Fitting a nanobody to bacterial 5-hydroxyisourate hydrolase

How do you grip a surface where greasy and polar groups sit side by side? This site on bacterial 5-hydroxyisourate hydrolase mixes leucine, isoleucine and tyrosine with histidines, hydroxyl groups and an arginine, spread over strands and loops. A binder has to cover the greasy parts without stranding polar groups away from water.

The target: MRNPILILLILFSTFIQAQEKYQLSSHILDISQGKPAPNVKIALSKQDKNQNWVLIDEKYTDNNGRIKDFLKEESNKNNNGVYKLTFYITPYFEKLKQKTFYPFIEVVFEIKDNQHYHIPITLSPYGYSTYRGN

The starting nanobody: QVQLVESGGGLVQAGGSLRLSCAASGSSVSNAEMGWYRQAPGKQRELVATIFLNGGTIYADSVKGRFTISRDNAKNTVYLQMNSLKPEDTAVYYCRHLDLLSEDPKFYWGQGTQVTVSS

In silico complex, binder last:
């Protein structure tokens, strides 16, 4: 007879892993071109108790100009704190043969709850905007 | 589903003025970043002006001091007032809608309106 305890343990070990969730996303929309801005590096830093910036992640925007997976959510922790996104937009404009006076763009914000935060920019070589999106 | 209809283009002598209109349907102009672009024959489309959600504006250097973007929320319409027109302003002008509050922001374009500035 087959071992039913082993079969039950195998079935138990295939328990559905919870879908990973992320609390922070960003998006770059190039309004000079009227298109999303792909392959732009965005760095995420968190302020420590001495008010120094500690780098915690760096990612590149996808073909739709997005990063969806900053700040992994964990059930027994929160991500509360002061954060900075640094948008390294100069190499992007250099590939387009456009000049910009922005060496990079920094956006500082605070997370105070467990809600999702979406921090995009609309971008041109000579002006940008940012806001809390969805 | 957002639709944009530009109007107000035409033939004008250098030094003249035109006001372009962009009537929007399927979304509000008050909740969108709106812009005007132009494309001359054989050229790439270029940004002319943007009005941000907070009412702030930016302009291309070539039009600063001559063009003004504005919006009328009651009419769901965006305008481009073009003064002191020059032959190099000759182009098809396009309105652009960008709803930044959407989870999937997209650039929506009108069909364009021709502006021709004679010398």

Numbering runs sequentially along each chain, without an antibody scheme. All structures and outcomes here are computed, and none has been checked by experiment.

At the start, the binder's CDR3 loop lies across target Leu29, Gly34 and Tyr131, while its CDR2 and framework gather around target Ile31. Replacements are always in the binder, and each mutant is compared with the working design, the best so far.

1. Is changing arginine 96 to methionine and phenylalanine 107 to aspartate, both in CDR3, bad news for binding? Prediction: yes, binding suffers badly. Arg96 only grazes target Ile31, but Phe107 covers target Leu29, Ile31, Gly34 and Lys35. The mutant has no reliable pose. Putting a charge on that largely nonpolar patch is the likelier culprit, though the pair is not separated.

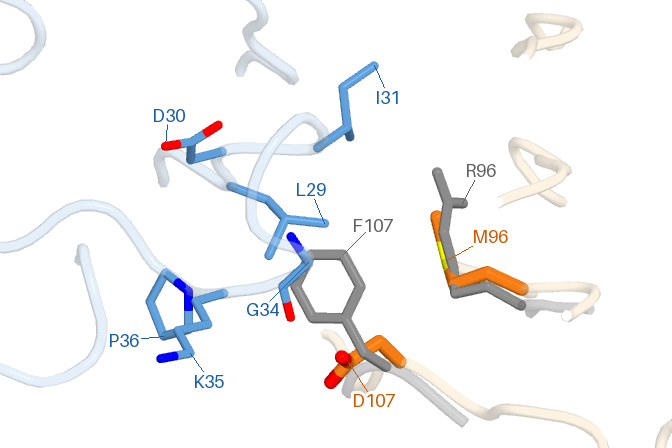
Arginine 96 to methionine and phenylalanine 107 to aspartate near target Leu29, Ile31 and Gly34, with old side chains gray, new ones orange and target residues blue. These views use one predicted model apiece and draw its polar contacts as dashes; the text counts only contacts that most of the models share.

2. With glutamate 33 to aspartate in CDR1 and isoleucine 58 to phenylalanine in CDR2, does the mutant hold on as well? Prediction: no, it holds less well. Glu33 hydrogen-bonds to target Thr122 and Ser129, and Ile58 rests on target Tyr126. Neither new residue keeps a steady contact. Aspartate, one carbon shorter, may fail to reach the hydroxyls.

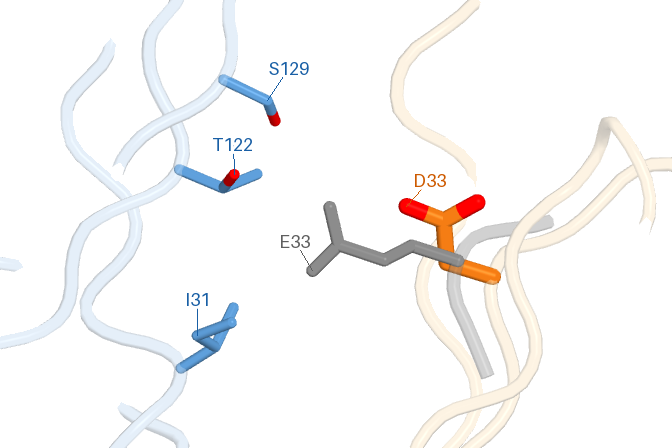
Glutamate 33 to aspartate, with target Ile31, Thr122 and Ser129.

3. Would glutamate 103 to threonine and proline 105 to asparagine, in CDR3, compromise the hold? Prediction: unlikely; it probably tightens. Thr103 keeps the backbone hydrogen bond to target Arg66 and adds packing on target His118. Asn105 sits against target His27 and Leu29 as proline does, but also hydrogen-bonds to His27 and His118. These gains seem to outweigh the loss of binder Asp104's salt bridge to Arg66. Both replacements join the working design.

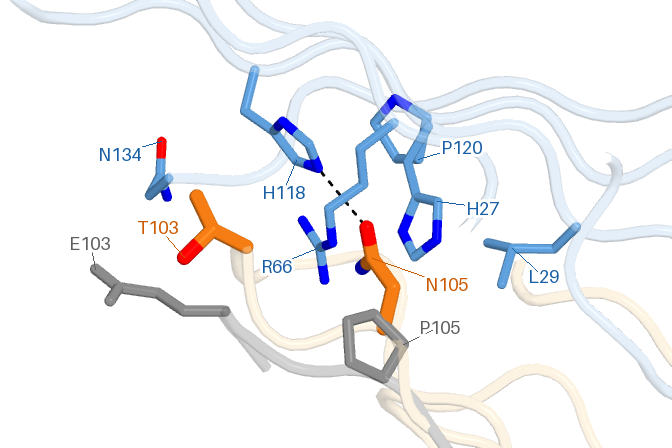
Glutamate 103 to threonine and proline 105 to asparagine, with target His27, Leu29, Arg66 and His118.

4. Do glutamate 33 to asparagine and, in CDR3, leucine 98 to arginine spell trouble? Prediction: yes, binding falls sharply. No trustworthy pose emerges. Asparagine lacks the reach and charge that Glu33 offers target Thr122 and Ser129, while arginine brings a charge where Leu98 meets the greasy target Leu29. Either could be responsible.

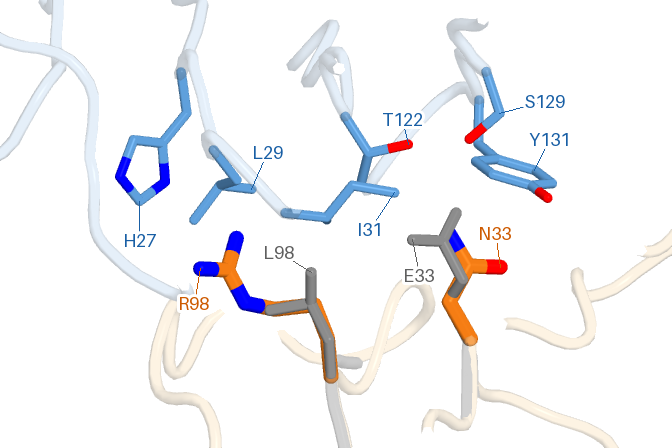
Glutamate 33 to asparagine and leucine 98 to arginine, overlaid on the earlier pose near target Leu29, Thr122 and Ser129.

5. Does the grip survive glutamate 33 to phenylalanine and, in CDR3, leucine 101 to glutamine? Prediction: no, it is far weaker. Again the pose is uncertain. Phenylalanine cannot make Glu33's hydrogen bonds, and glutamine is a more polar neighbor for target Tyr131 than Leu101 is.

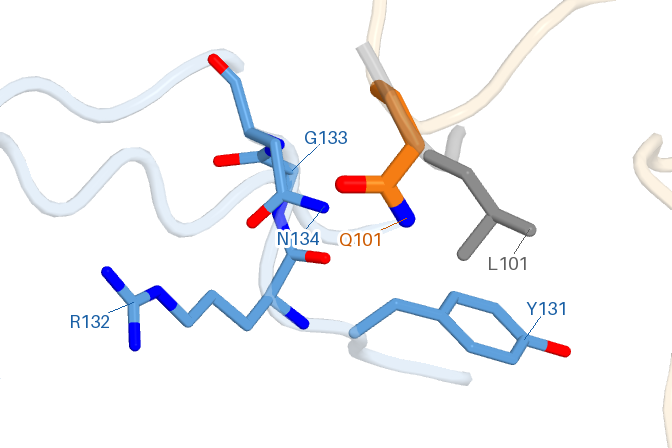
Leucine 101 to glutamine, overlaid on the earlier pose near target Tyr131 and Asn134.

6. Would leucine 101 to phenylalanine, on its own, loosen the hold? Prediction: yes, it likely would. The ring retains leucine's packing on target Tyr131 and the main-chain hydrogen bond with target Asn134, and the residue even adds a backbone bond to Tyr131. The contacts don't explain the decline.

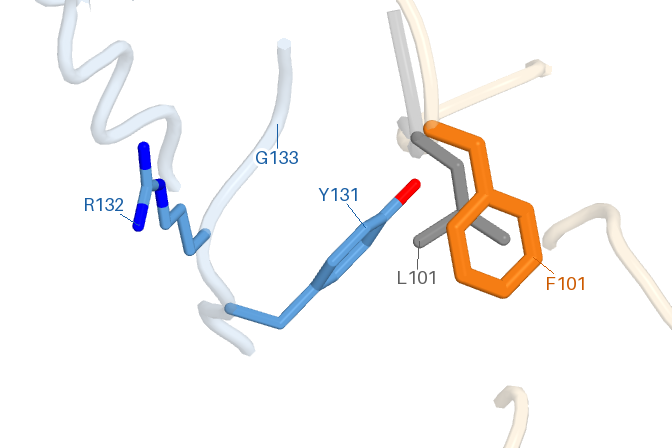
Leucine 101 to phenylalanine, with target Tyr131, Arg132 and Gly133.

7. Is aspartate 104 to glutamate, in CDR3, bad news? Prediction: no, it's neutral. Both residues hydrogen-bond to target Arg66 through their backbone, so side-chain length plausibly matters little. Asp104 stays.

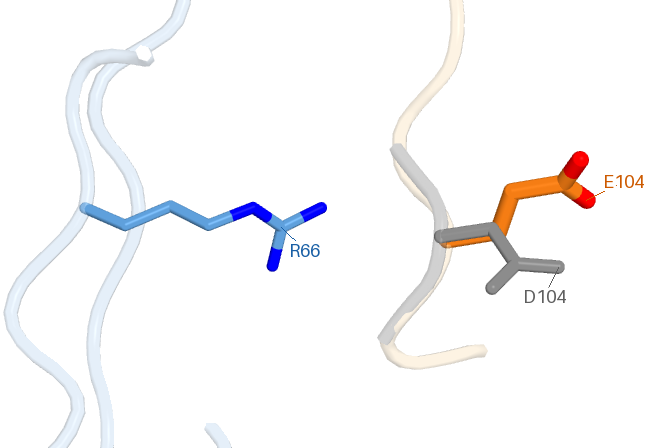
Aspartate 104 to glutamate, with target Arg66.

8. With leucine 100 to isoleucine and leucine 101 to threonine in CDR3, does the binder hold as before? Prediction: yes, about as well. Ile100 inherits the contacts with target Pro120, Thr122 and Tyr131. Thr101 gives up packing on Tyr131 but keeps the main-chain bond to target Asn134, and binder Glu33 gains a hydrogen bond to Tyr131. The trades may cancel, and neither replacement is kept.

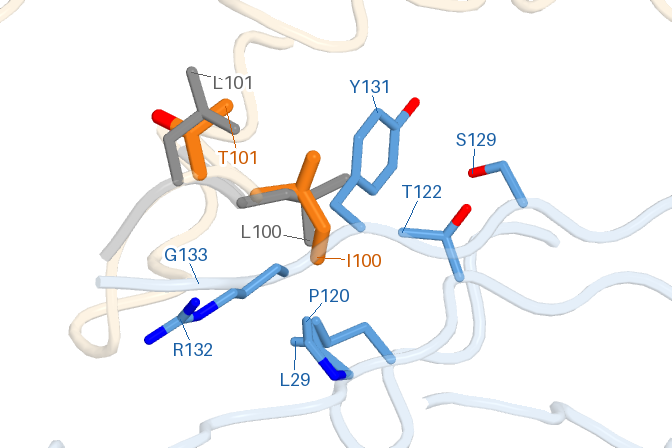
Leucine 100 to isoleucine and leucine 101 to threonine, with target Pro120, Thr122 and Tyr131.

9. Would phenylalanine 52 to isoleucine and leucine 53 to glutamate, in CDR2, compromise the hold? Prediction: yes, severely. Phe52 lies against target Ile31 and Ser129, whereas isoleucine merely brushes Ser129 and Tyr131. Glu53 still touches target Tyr131 but loses Leu53's backbone bond to it. An acid beside that ring may be costly, though both replacements are suspects.

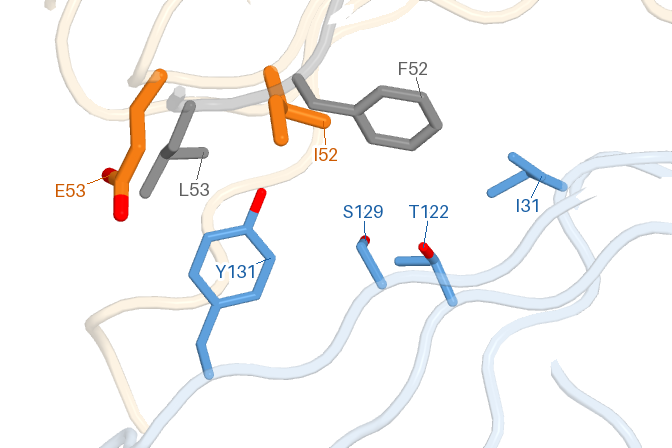
Phenylalanine 52 to isoleucine and leucine 53 to glutamate, with target Ile31, Ser129 and Tyr131.

10. Is leucine 100 to valine bad for binding? Prediction: no, binding rises. Valine lets go of target Pro120 and Thr122, keeping only Tyr131. Binder Glu33 now packs on Tyr131 and hydrogen-bonds to it instead of target Ser129. The smaller side chain may let its neighbors settle better, since that new bond also appears in mutant 8 without a net gain. Val100 is carried forward.

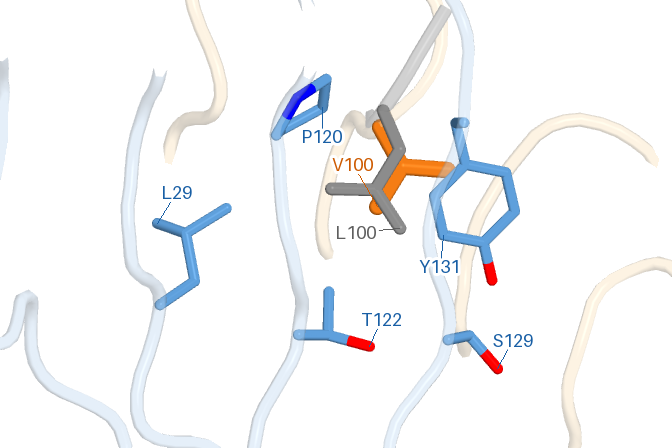
Leucine 100 to valine, with target Pro120, Thr122, Ser129 and Tyr131.

11. Does the hold last through valine 100 to proline and asparagine 105 to aspartate? Prediction: no, it drops steeply. Proline still meets target Tyr131. Asp105 keeps the bonds to target His27 and His118 and adds a salt bridge to target Arg66, but leaves target Leu29, while binder Asp104 loses its bond to Arg66. Burying a charge or constraining the loop could cost more than the salt bridge repays.

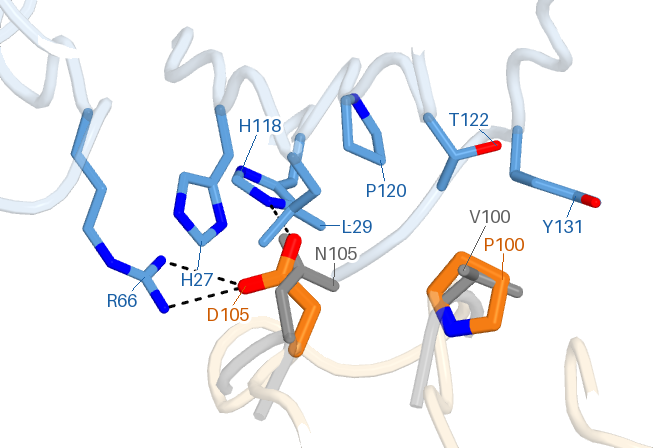
Valine 100 to proline and asparagine 105 to aspartate, with target His27, Arg66, His118 and Tyr131.

12. Would threonine 50 to asparagine and phenylalanine 52 to serine, in CDR2, weaken the hold? Prediction: unlikely; it probably strengthens. Asn50 maintains the contact with target Ile31, while Ser52 gives up the ring's packing and hardly reaches the target. The gains lie nearby: binder Glu33 recovers its bond to target Ser129, Leu53 makes a backbone bond to target Tyr131, and Ile58 meets target Gly127. Removing bulk may let this face sit closer. Both replacements enter the working design.

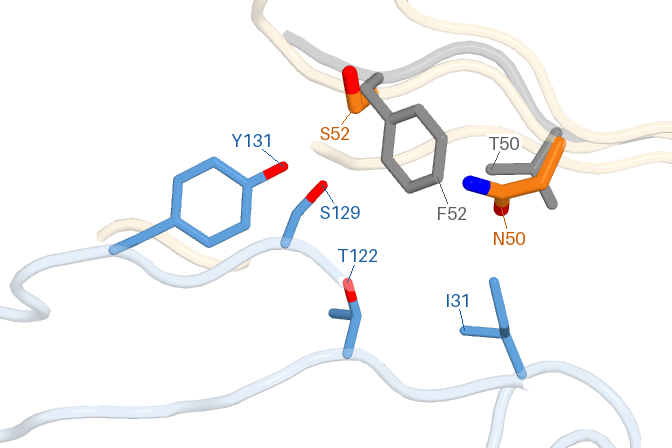
Threonine 50 to asparagine and phenylalanine 52 to serine, with target Ile31, Ser129 and Tyr131.

13. Are asparagine 50 to methionine and threonine 103 to arginine bad news? Prediction: yes, very. Met50 still touches target Ile31, and Arg103 extends threonine's contacts to target His116 and Asn134. However, binder Glu33 loses its bond to target Ser129 and its packing on Tyr131, and framework Tyr37 slips off target Gly34. The longer side chains may shift the whole fit.

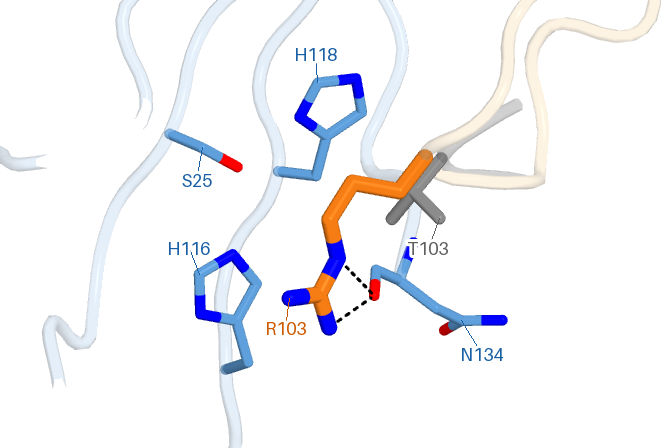
Threonine 103 to arginine, with target His116, His118 and Asn134.

14. With isoleucine 58 to valine and aspartate 104 to proline, is the grip as good? Prediction: no, it slackens. Val58 loses the contact with target Gly127 and only skims target Ser124. Both Pro104 and binder Thr103 lack the earlier backbone bonds to target Arg66, perhaps because proline reshapes the loop, and binder Leu101 leaves target Tyr131.

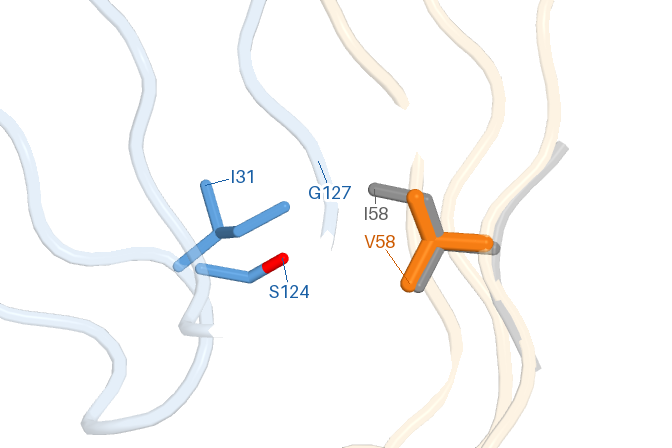
Isoleucine 58 to valine, with target Ile31, Ser124 and Gly127.

15. Would asparagine 50 to tryptophan and serine 52 to tyrosine compromise the hold? Prediction: yes, greatly. Trp50 adds target Thr122 to the Ile31 contact, and Tyr52 spreads widely, hydrogen-bonding to target Ser124 and the Gly127 backbone. Yet binder Glu33 loses target Tyr131, and Tyr37 loses target Gly34. The two rings may wedge the surfaces out of register.

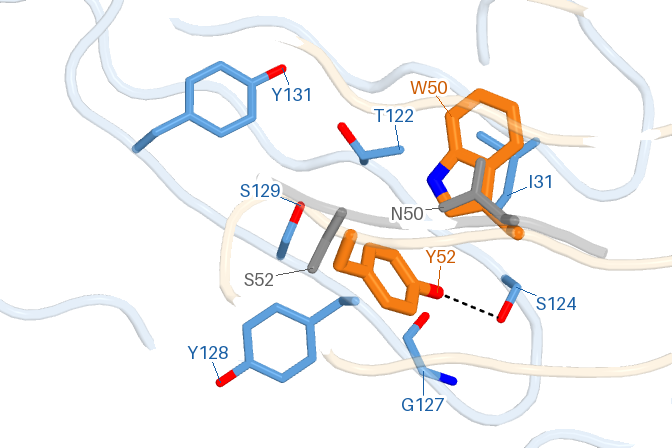
Asparagine 50 to tryptophan and serine 52 to tyrosine, with target Ile31, Thr122, Ser124 and Gly127.

The best design overall is mutant 12, carrying Asn50, Ser52, Val100, Thr103 and Asn105. Its interface is confidently modelled, and it is predicted to bind far better than the start.

Its sequence: QVQLVESGGGLVQAGGSLRLSCAASGSSVSNAEMGWYRQAPGKQRELVANISLNGGTIYADSVKGRFTISRDNAKNTVYLQMNSLKPEDTAVYYCRHLDVLSTDNKFYWGQGTQVTVSS

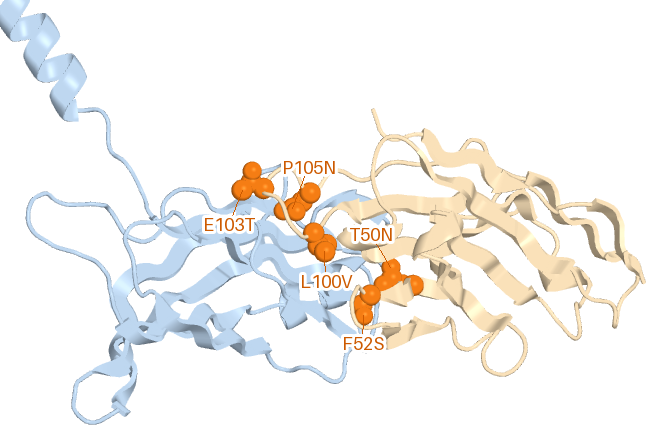
The final complex, with the target pale blue, the binder pale orange and side chains that differ from the start as orange spheres.

So what does this target want? The predictions favor a long, acidic Glu33 on the binder to reach target Thr122, Ser129 and Tyr131, and a neutral, polar Asn105 for target His27 and His118. They favor nonpolar cover from binder Leu98 and Phe107 over target Leu29, with framework Tyr37 and Leu47 on target Ile31. Around target Tyr131, the preferred binder residues are aliphatic: Leu53, Val100 and Leu101. Compact side chains suit binder positions 50, 52 and 103, and the backbone at 103 and 104 should stay free to bond with target Arg66.

Most of these preferences come from paired replacements, so individual credit is uncertain. With that caveat, the predictions argue against new charges on the greasy patches, prolines at 100 or 104, and extra bulk at 50, 52 or 101, even when it brings more contacts.